# Fitting a nanobody to an ATP synthase delta/epsilon domain

Target sequence: MAFGKKKAAVAPKEEAKPQKKEELKDEKGKPLMHVKVYAPFKNYFDEPAYSISAENHTGPFDILPRHHNFMTLMSACEMKIVAPTGDKTIRITRAVMHVKADQVVVFLDV

Starting nanobody: QVQLQESGGGSVQAGGSLTLSCAASGYISDFNLVGWFRQAPGKENEGVAAILLFTGSKTYADSVKGRFTISRDNAKDTVYLRMNSLKPEDTAIYYCASRDISIDTSGRYRYWGQGTQVTVSS

Co-folded model of the target and the binder:
């Protein structure tokens, strides 16, 4: 018996195959999400992370792994990413953040 | 499926102006980022200008800031690149490209036009 839970539930219909599917975790089992931060012609970050802190029109907010789908226009802030490779801060003037299926994509310079 | 078609290329003397158009057929959501890229002979492909349709936010390469303006026609699914004060260094094939930032996590522009030649003579 390979898993107690069958992955099929993960992406039953659309899944070509990449699953974050398996919930991303560090060596101690702490949850991770994959974070990507892009600008139109440059990539700034593409690594797993424990959390992101940022701001939008309602004020400060945090995104953690397993977050529901979420899309927001970010306000000017210092976006903080806590990651296994170390903490990173990226200054945001305006950006779009899209959270889906333990992936967080931040598109800068919007 | 999205198809992009560039037009407006041609030859012009240095100091002149041209306006390129990128017409889209098929559905393009407001979460599309539409960009112009160019490739000169012997050089790598480079990004020139981009506009995020959702916000109208614009980005330019340093080499064209102040001379080029990207814009869109809200009614016609068309993105424009107005090129002023053209220099011989601007000579290249110009490509329109797009990606949907709400669904595309790859960092790549997914759809590309066939290109239009711009030639700037001294």
């Amino acid at each position: 018996m390979a898993f107690g839970k069958k992955k099929a539930a993960v992406a039953p219909k659309e899944e070509a195959k990449p699953q974050k599917k398996e919930e991303l975790k560090d060596e101690k089992g702490k949850p991770l999400m994959h974070v990507k931060v892009y600008a139109p012609f440059k990539n700034y970050f593409d690594e797993p992370a424990y959390s992101i802190s940022a701001e939008n029109h309602t004020g400060p907010f945090d995104i953690l792994p397993r977050h529901h789908n979420f899309m927001t226009l970010m306000s000017a802030c210092e976006m903080k990413i806590v990651a296994p490779t170390g903490d990173k801060t990226i200054r945001i003037t305006r950006a779009v953040m899209h959270v889906k299926a333990d992936q967080v994509v931040v598109f800068l310079d919007v | 499926q999205v198809q992009l078609q560039e037009s407006g290329g041609g030859s012009v003397q240095a100091g002149g102006s041209l306006t390129l158009s990128c017409a889209a057929s098929g559905y393009i959501s407001d979460f599309n980022l539409v960009g112009w890229f160019r490739q000169a002979p012997g050089k790598e492909n480079e990004g020139v200008a981009a506009i995020l349709l959702f916000t109208g936010s614009k980005t330019y390469a340093d080499s064209v800031k102040g001379r080029f303006t990207i814009s869109r026609d809200n009614a016609k699914d068309t993105v424009y690149l107005r090129m002023n004060s053209l220099k011989p260094e601007d000579t290249a094939i110009y490509y329109c490209a797009s990606r949907d930032i709400s669904i595309d996590t790859s960092g790549r522009y997914r759809y590309w036009g066939q290109g239009t030649q711009v030639t700037v003579s001294s």

The target is an ATP synthase F1 complex delta/epsilon subunit N-terminal domain-containing protein from a Candidatus Saccharibacteria bacterium. Its site combines strand residues K36, Y38, M71, L73, V96, H98, Q103, V105 and F107 with loop residues P40, F41, R94, D109 and V110. The binder is a 122-residue nanobody with three variable loops, CDR1 to CDR3. Numbering is sequential along each chain.

Every structure and binding verdict here comes from computation, not from experiment. Each candidate is made from, and compared with, the baseline: the best design so far.

## CDR1, CDR2 and the target's loops

Q: What do L33K in CDR1 and T55N in CDR2 do?

A: The candidate is predicted to bind worse and is dropped. In the baseline, binder L33 rests against target P40 and F107, while binder T55 hydrogen-bonds to the backbone of target V110. No reliable pose emerges for the candidate, so a penalty for burying lysine's charge is only an inference.

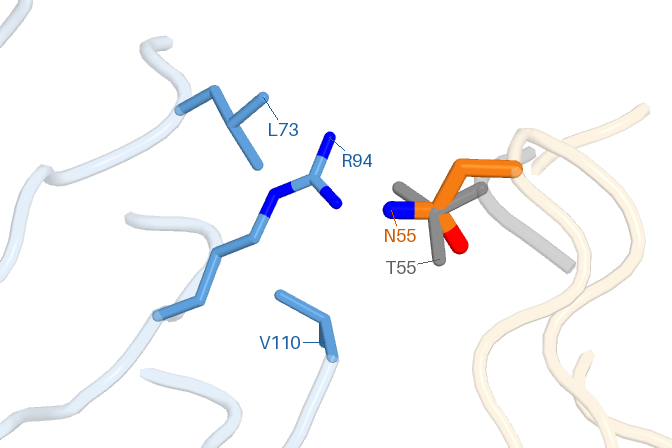
T55N laid onto the earlier pose near target L73, R94 and V110, with the old side chain gray, the new one orange and target residues blue. Each close-up shows one of several predicted models, with close polar atoms joined by dashes; a bond that most other predictions lack is treated as absent in the text.

Q: How do S57R in CDR2 and G107H in CDR3 fare?

A: Predicted binding is about the same, and the baseline stays. Binder S57 hydrogen-bonds to the backbone of target D109 and V110. In a shifted pose, arginine loses those bonds and lies against target V110 and the like-charged R94. The histidine adds packing against target Y38 and N43, so gains and costs may cancel.

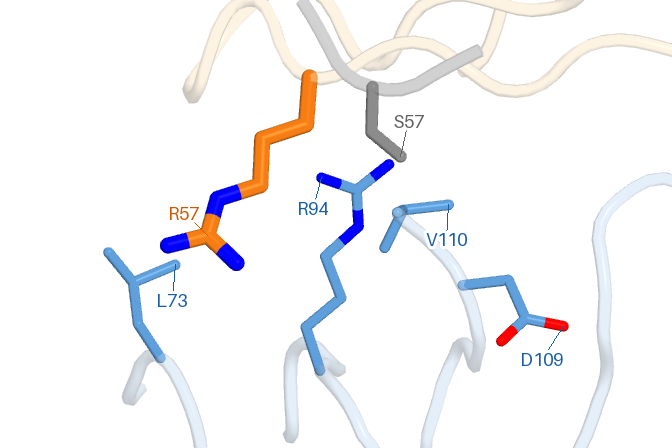
S57R beside target L73, R94, D109 and V110.

Q: What about L33Y with S57Q?

A: Predicted binding hardly changes, and neither edit is kept. The tyrosine retains target P40 but trades F107 packing for a hydrogen bond to the L108 backbone. The glutamine touches target D109 without serine's hydrogen bonds, and binder T105 loses its bond to target K36.

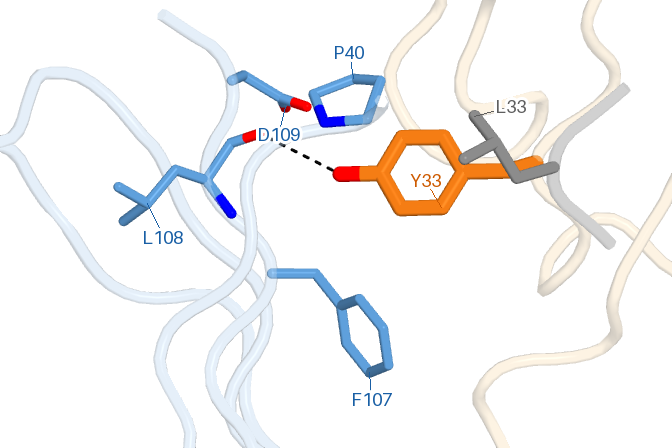
L33Y among target P40, F107, L108 and D109.

## Around target M71, H98 and P40

Q: What follows from F31Y in CDR1 and S102T in CDR3?

A: The candidate is predicted to bind about as well as the baseline, which stands. Either aromatic ring meets target M71, while threonine packs against target H98 in place of serine's backbone hydrogen bond. The pose shifts and gains contacts with target V96 and Y38, to no clear benefit.

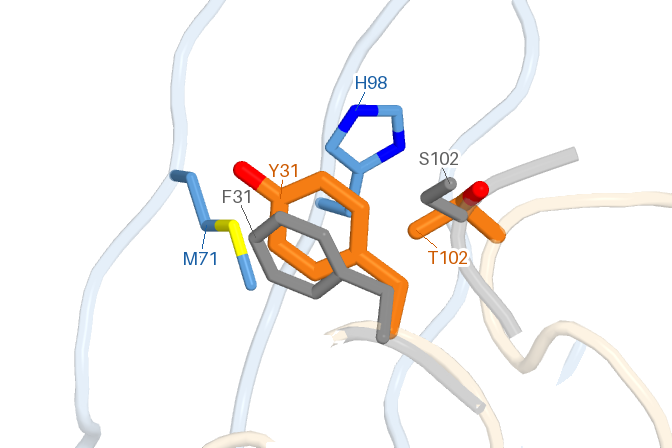
S102T and F31Y near target M71 and H98, with the old binder laid onto the new pose.

Q: What does T59D in CDR2 do alone?

A: It is predicted to destabilize the complex, so threonine stays. Binder T59 lies against target P40 and F41, whereas the candidate cannot be placed with confidence. A carboxylate is costly to strip of water and probably suits these nonpolar rings poorly.

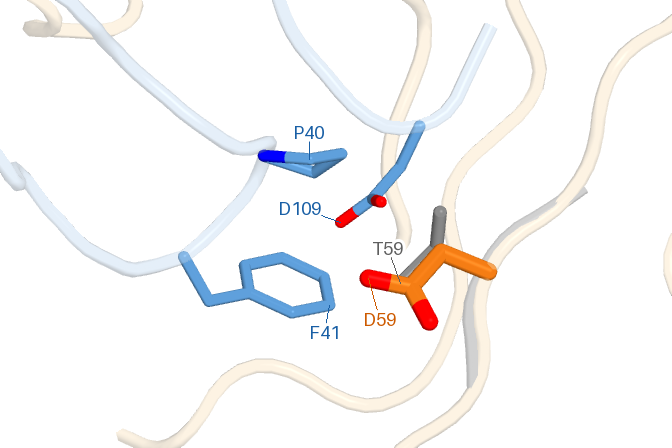
T59D laid onto the earlier pose near target P40, F41 and D109.

Q: How does S102T fare with S106G, also in CDR3?

A: The pair brings a large predicted gain and becomes the baseline. Binder T102 again packs against target H98, and position 106 only grazes the target before and after. As the pose shifts, binder D104 forms a salt bridge with target K36, although binder T105 loses target K36 and V105, and binder T59 loses target F41. Glycine's flexibility may let CDR3 resettle, but neither edit is tested alone.

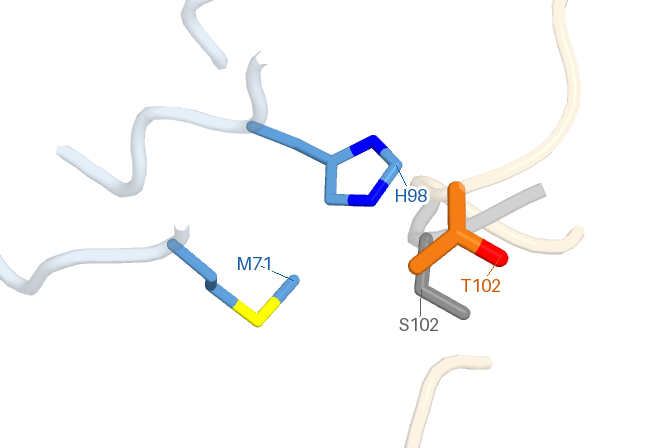
S102T beside target M71 and H98.

Q: What happens with F31L and L33G in CDR1, plus F54Y in CDR2?

A: Predicted binding is far weaker, and the edits are discarded. Binder L31 still reaches target M71, and the tyrosine meets target V96, but glycine gives up leucine's hold on target P40 and F107. The pose shifts and sheds other packing. A cavity at binder position 33 is a plausible contributor.

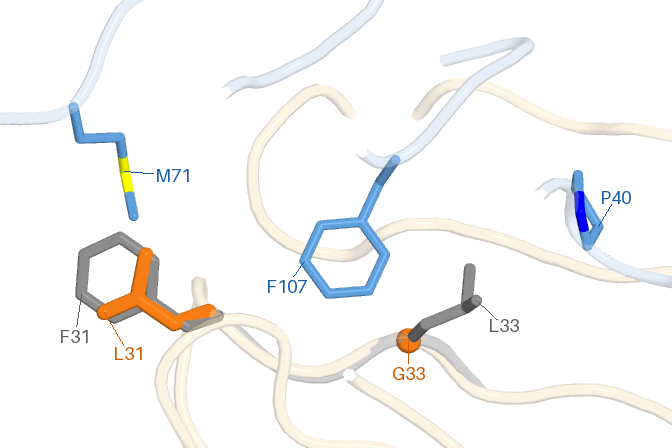
F31L and L33G with target P40, M71 and F107.

Q: And A50L and S57D in CDR2, with I101V in CDR3?

A: This candidate is predicted to bind much worse and is set aside. In the baseline, binder A50 sits against target P40 and F41, binder I101 covers target V96 and F107, and binder S57 now only skims target R94 and D109. Leucine might crowd its neighbours and valine fall short, but there is no dependable pose to check.

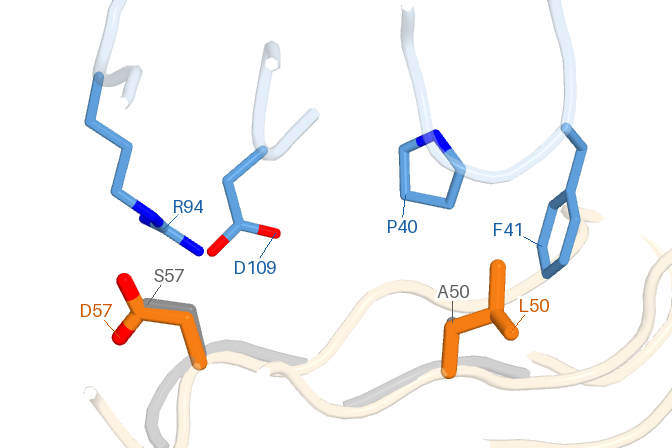
S57D and A50L laid onto the earlier pose near target P40, F41, R94 and D109.

Q: What is the effect of L33I with T59A?

A: A large predicted loss leaves the baseline in place. In a shifted pose, isoleucine keeps target F107 but loses P40, while alanine touches target P40 as threonine does. Isoleucine branches closer to the backbone than leucine and may fit less well, though alanine could share the blame.

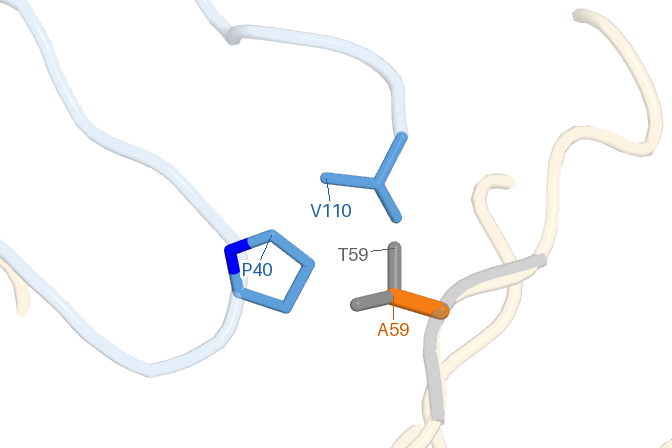
T59A near target P40 and V110, with the old binder laid onto the new pose.

## The CDR2 rim and the surface around target F107

Q: What comes of S57G in CDR2 and T105S in CDR3?

A: Predicted binding is stronger, and both edits carry forward. Neither position makes firm contact before or after. Elsewhere, binder F54 settles against target L73 and V96, and binder T55 gains a hydrogen bond to the target V110 backbone. Glycine may help CDR2 bend into place, although its effect is not isolated.

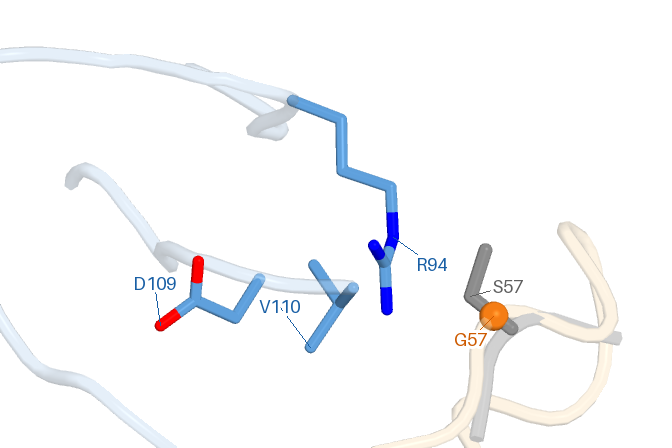
S57G near target R94, D109 and V110.

Q: How do F54L in CDR2 and R99L and I103K in CDR3 fare together?

A: They are predicted to stabilize the complex and join the baseline. Binder L54 merely brushes target L73, losing phenylalanine's packing, and binder position 103 still has no lasting contact. Binder L99 meets target F107 as arginine does, but without a charge, which may suit that ring. Binder T59 regains target F41, while contacts with target K36 and Y38 are lost.

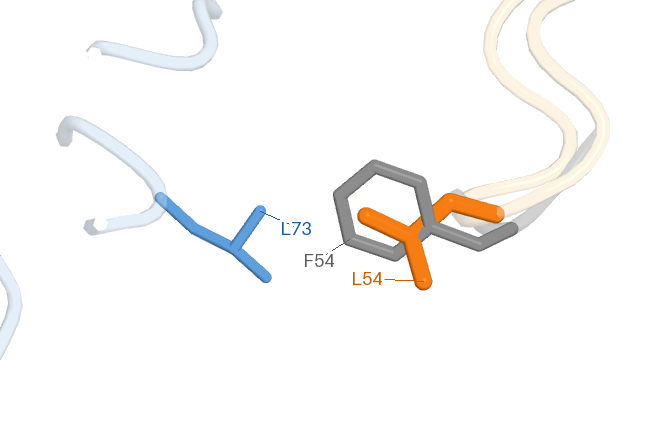
F54L beside target L73, with the old binder laid onto the new pose.

Q: What does L99H do by itself?

A: The candidate is predicted to bind worse, so leucine remains. Histidine leaves target F107 to pack against and hydrogen-bond with target Y38. The pose shifts, and despite some new contacts, the bonds from binder T59 and Y109 to the target backbone disappear. The added polar contacts apparently do not repay these losses.

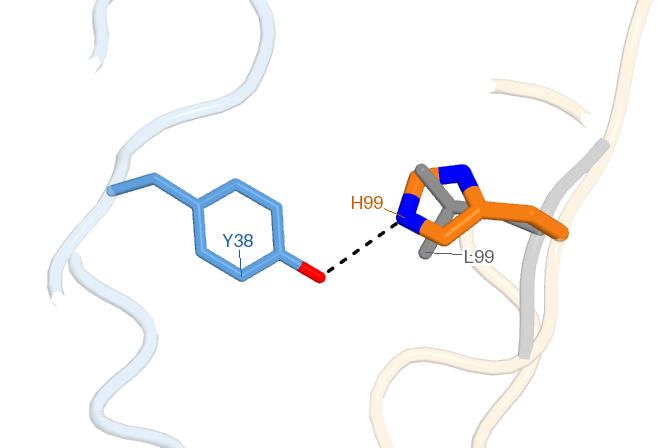
L99H beside target Y38, with the old binder laid onto the new pose.

Q: And L99V?

A: The result is a predicted loss, and the edit is dropped. Valine is nonpolar but one carbon shorter, and it has no consistent contact where leucine meets target F107. Reach seems to matter along with hydrophobicity.

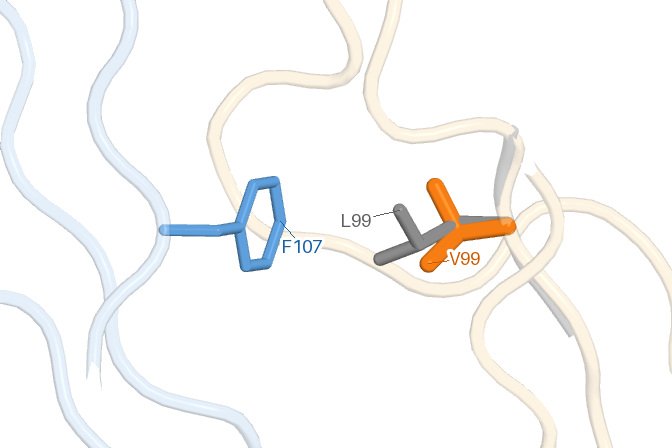
L99V beside target F107.

Q: What does L33Y do alone on this baseline?

A: It is predicted to destabilize the complex greatly and is not kept. Tyrosine retains target P40 and F107 and adds hydrogen bonds to the target backbone at L108 and D109. However, the pose shifts: binder T59 loses its bond to target D109, and binder T102 moves from target H98 to M71. The ring may displace its neighbours here, though its neutral showing with S57Q suggests that context matters.

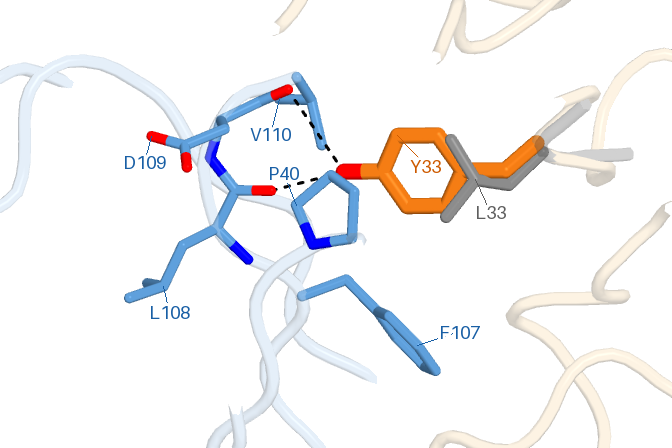
L33Y among target P40, F107, L108, D109 and V110, with the old binder laid onto the new pose.

Q: How does F31S fare with L99R?

A: Predicted binding is weaker, and the baseline holds. Serine loses phenylalanine's contact with target M71, while arginine still lies against target F107. The missing ring, the restored charge or both could be responsible.

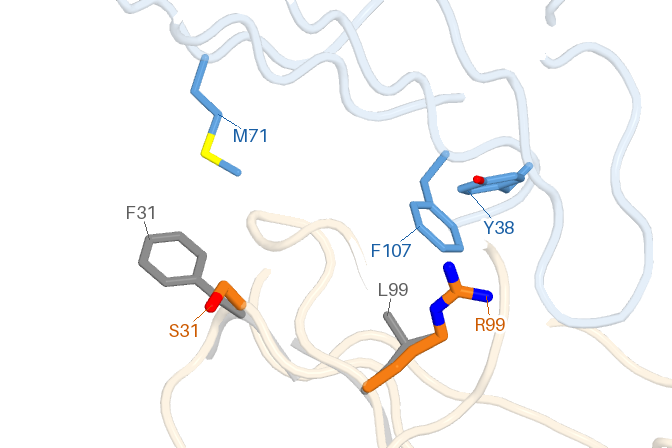
L99R and F31S with target Y38, M71 and F107.

## CDR3 along target K36 and Y38

Q: What happens with G106E and G107A in CDR3?

A: The pair is predicted to bind worse and is discarded. The backbone of binder G106 hydrogen-bonds to target Y38 in this baseline, whereas glutamate only grazes target K36 and Y38. Alanine adds packing against target Y38 and F107. Replacing both glycines may disfavor the loop shape that supports the bond.

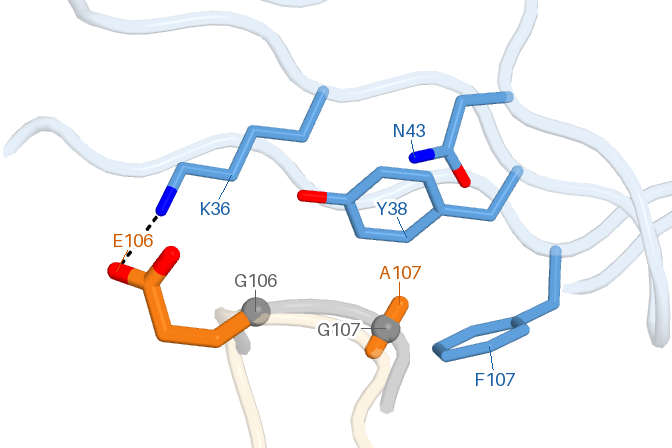
G107A and G106E near target K36, Y38, N43 and F107.

Q: What about G106D alone?

A: This candidate is predicted to bind better and becomes the baseline. Aspartate keeps the same backbone hydrogen bond to target Y38, so the contacts do not explain the gain. Attraction to target K36 or a steadier loop is conceivable, but no new salt bridge appears.

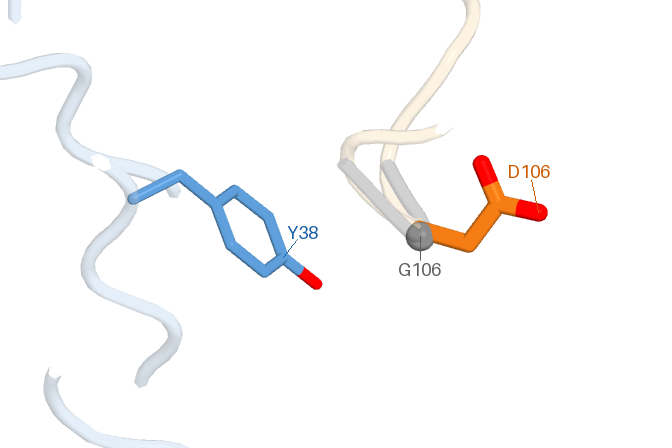
G106D beside target Y38.

Q: What do L33M in CDR1 and I101M and S105G in CDR3 do?

A: They bring a large predicted loss, and none is retained. Binder M33 keeps target P40 but loses F107; binder M101 keeps target F107 but loses V96, which binder L52 picks up. By now, binder S105 hydrogen-bonds to target Q103 and, through its backbone, to target K36 and Y38. Glycine preserves only the K36 bond. Each edit thus removes a contact, and any could contribute.

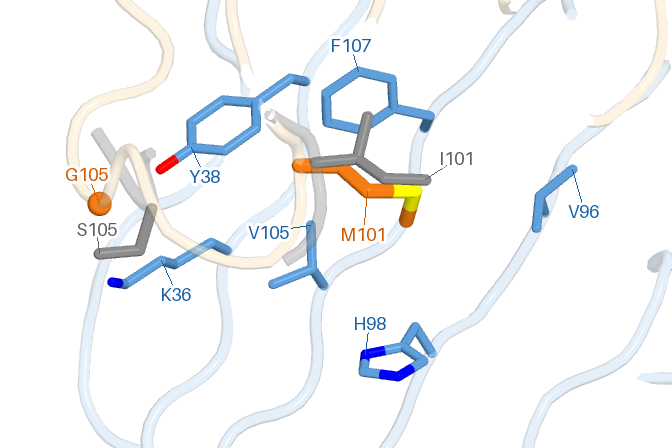
I101M and S105G near target K36, Y38, V96, H98, V105 and F107, with the old binder laid onto the new pose.

Q: How do S105P and Y109D in CDR3 fare?

A: Predicted binding is much weaker, so the baseline stays. Proline, lacking both a hydroxyl and a backbone NH, replaces serine's hydrogen bonds with packing against target K36. Aspartate loses the bond from binder Y109 to the target P40 backbone. The binder adopts a different pose, perhaps because both anchors are gone.

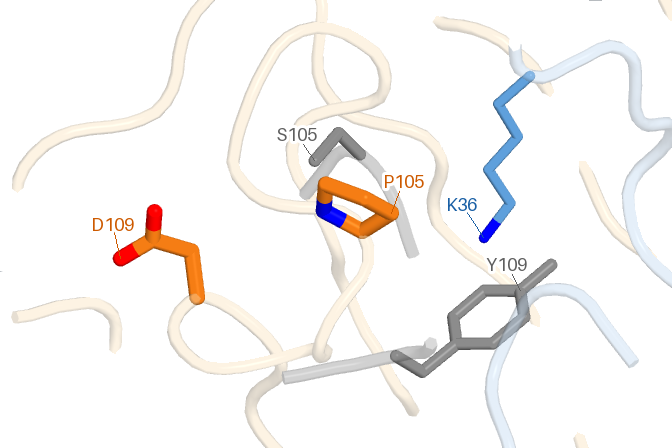
S105P and Y109D with target K36, the old binder laid onto the new pose.

## The whole interface

The best design carries F54L, S57G, R99L, S102T, I103K, T105S and S106D, the last by way of glycine. It is predicted to bind far better than the start, with a confidently modelled interface.

Final nanobody: QVQLQESGGGSVQAGGSLTLSCAASGYISDFNLVGWFRQAPGKENEGVAAILLLTGGKTYADSVKGRFTISRDNAKDTVYLRMNSLKPEDTAIYYCASLDITKDSDGRYRYWGQGTQVTVSS

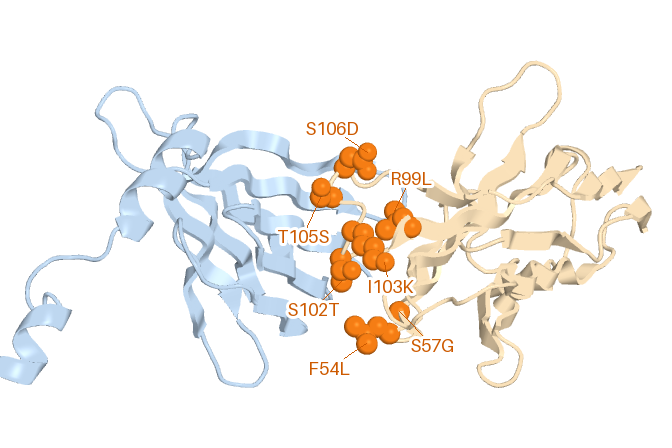
The final complex, with the target pale blue, the binder pale orange and side chains that differ from the start as orange spheres.

The predictions favor a closely fitted nonpolar core. Binder L33 spans target P40 and F107, binder L99 reaches target F107, and binder I101 bridges target V96 and F107. Binder F37, A50 and T59 surround target F41, while binder F31 and T102 cover target M71, with T102 also meeting target H98. Single edits support leucine at 33 and 99, threonine over aspartate at 59, and aspartate over glycine at 106; other preferences rest on grouped edits or contacts alone.

Around that core, the models favor hydrogen bonds, mostly involving backbone atoms. Binder T55, T59 and Y109 bond to the target backbone at V110, D109 and P40, respectively, and the backbone of binder K58 meets target R94. Binder S105 engages target K36, Y38 and Q103, with binder D106 also bonding to target Y38.

The predictions argue against burying charge beside target P40 and F41, changing leucine's shape at binder 33, putting a shorter or polar residue at binder 99, and stripping away CDR3's hydrogen bonds.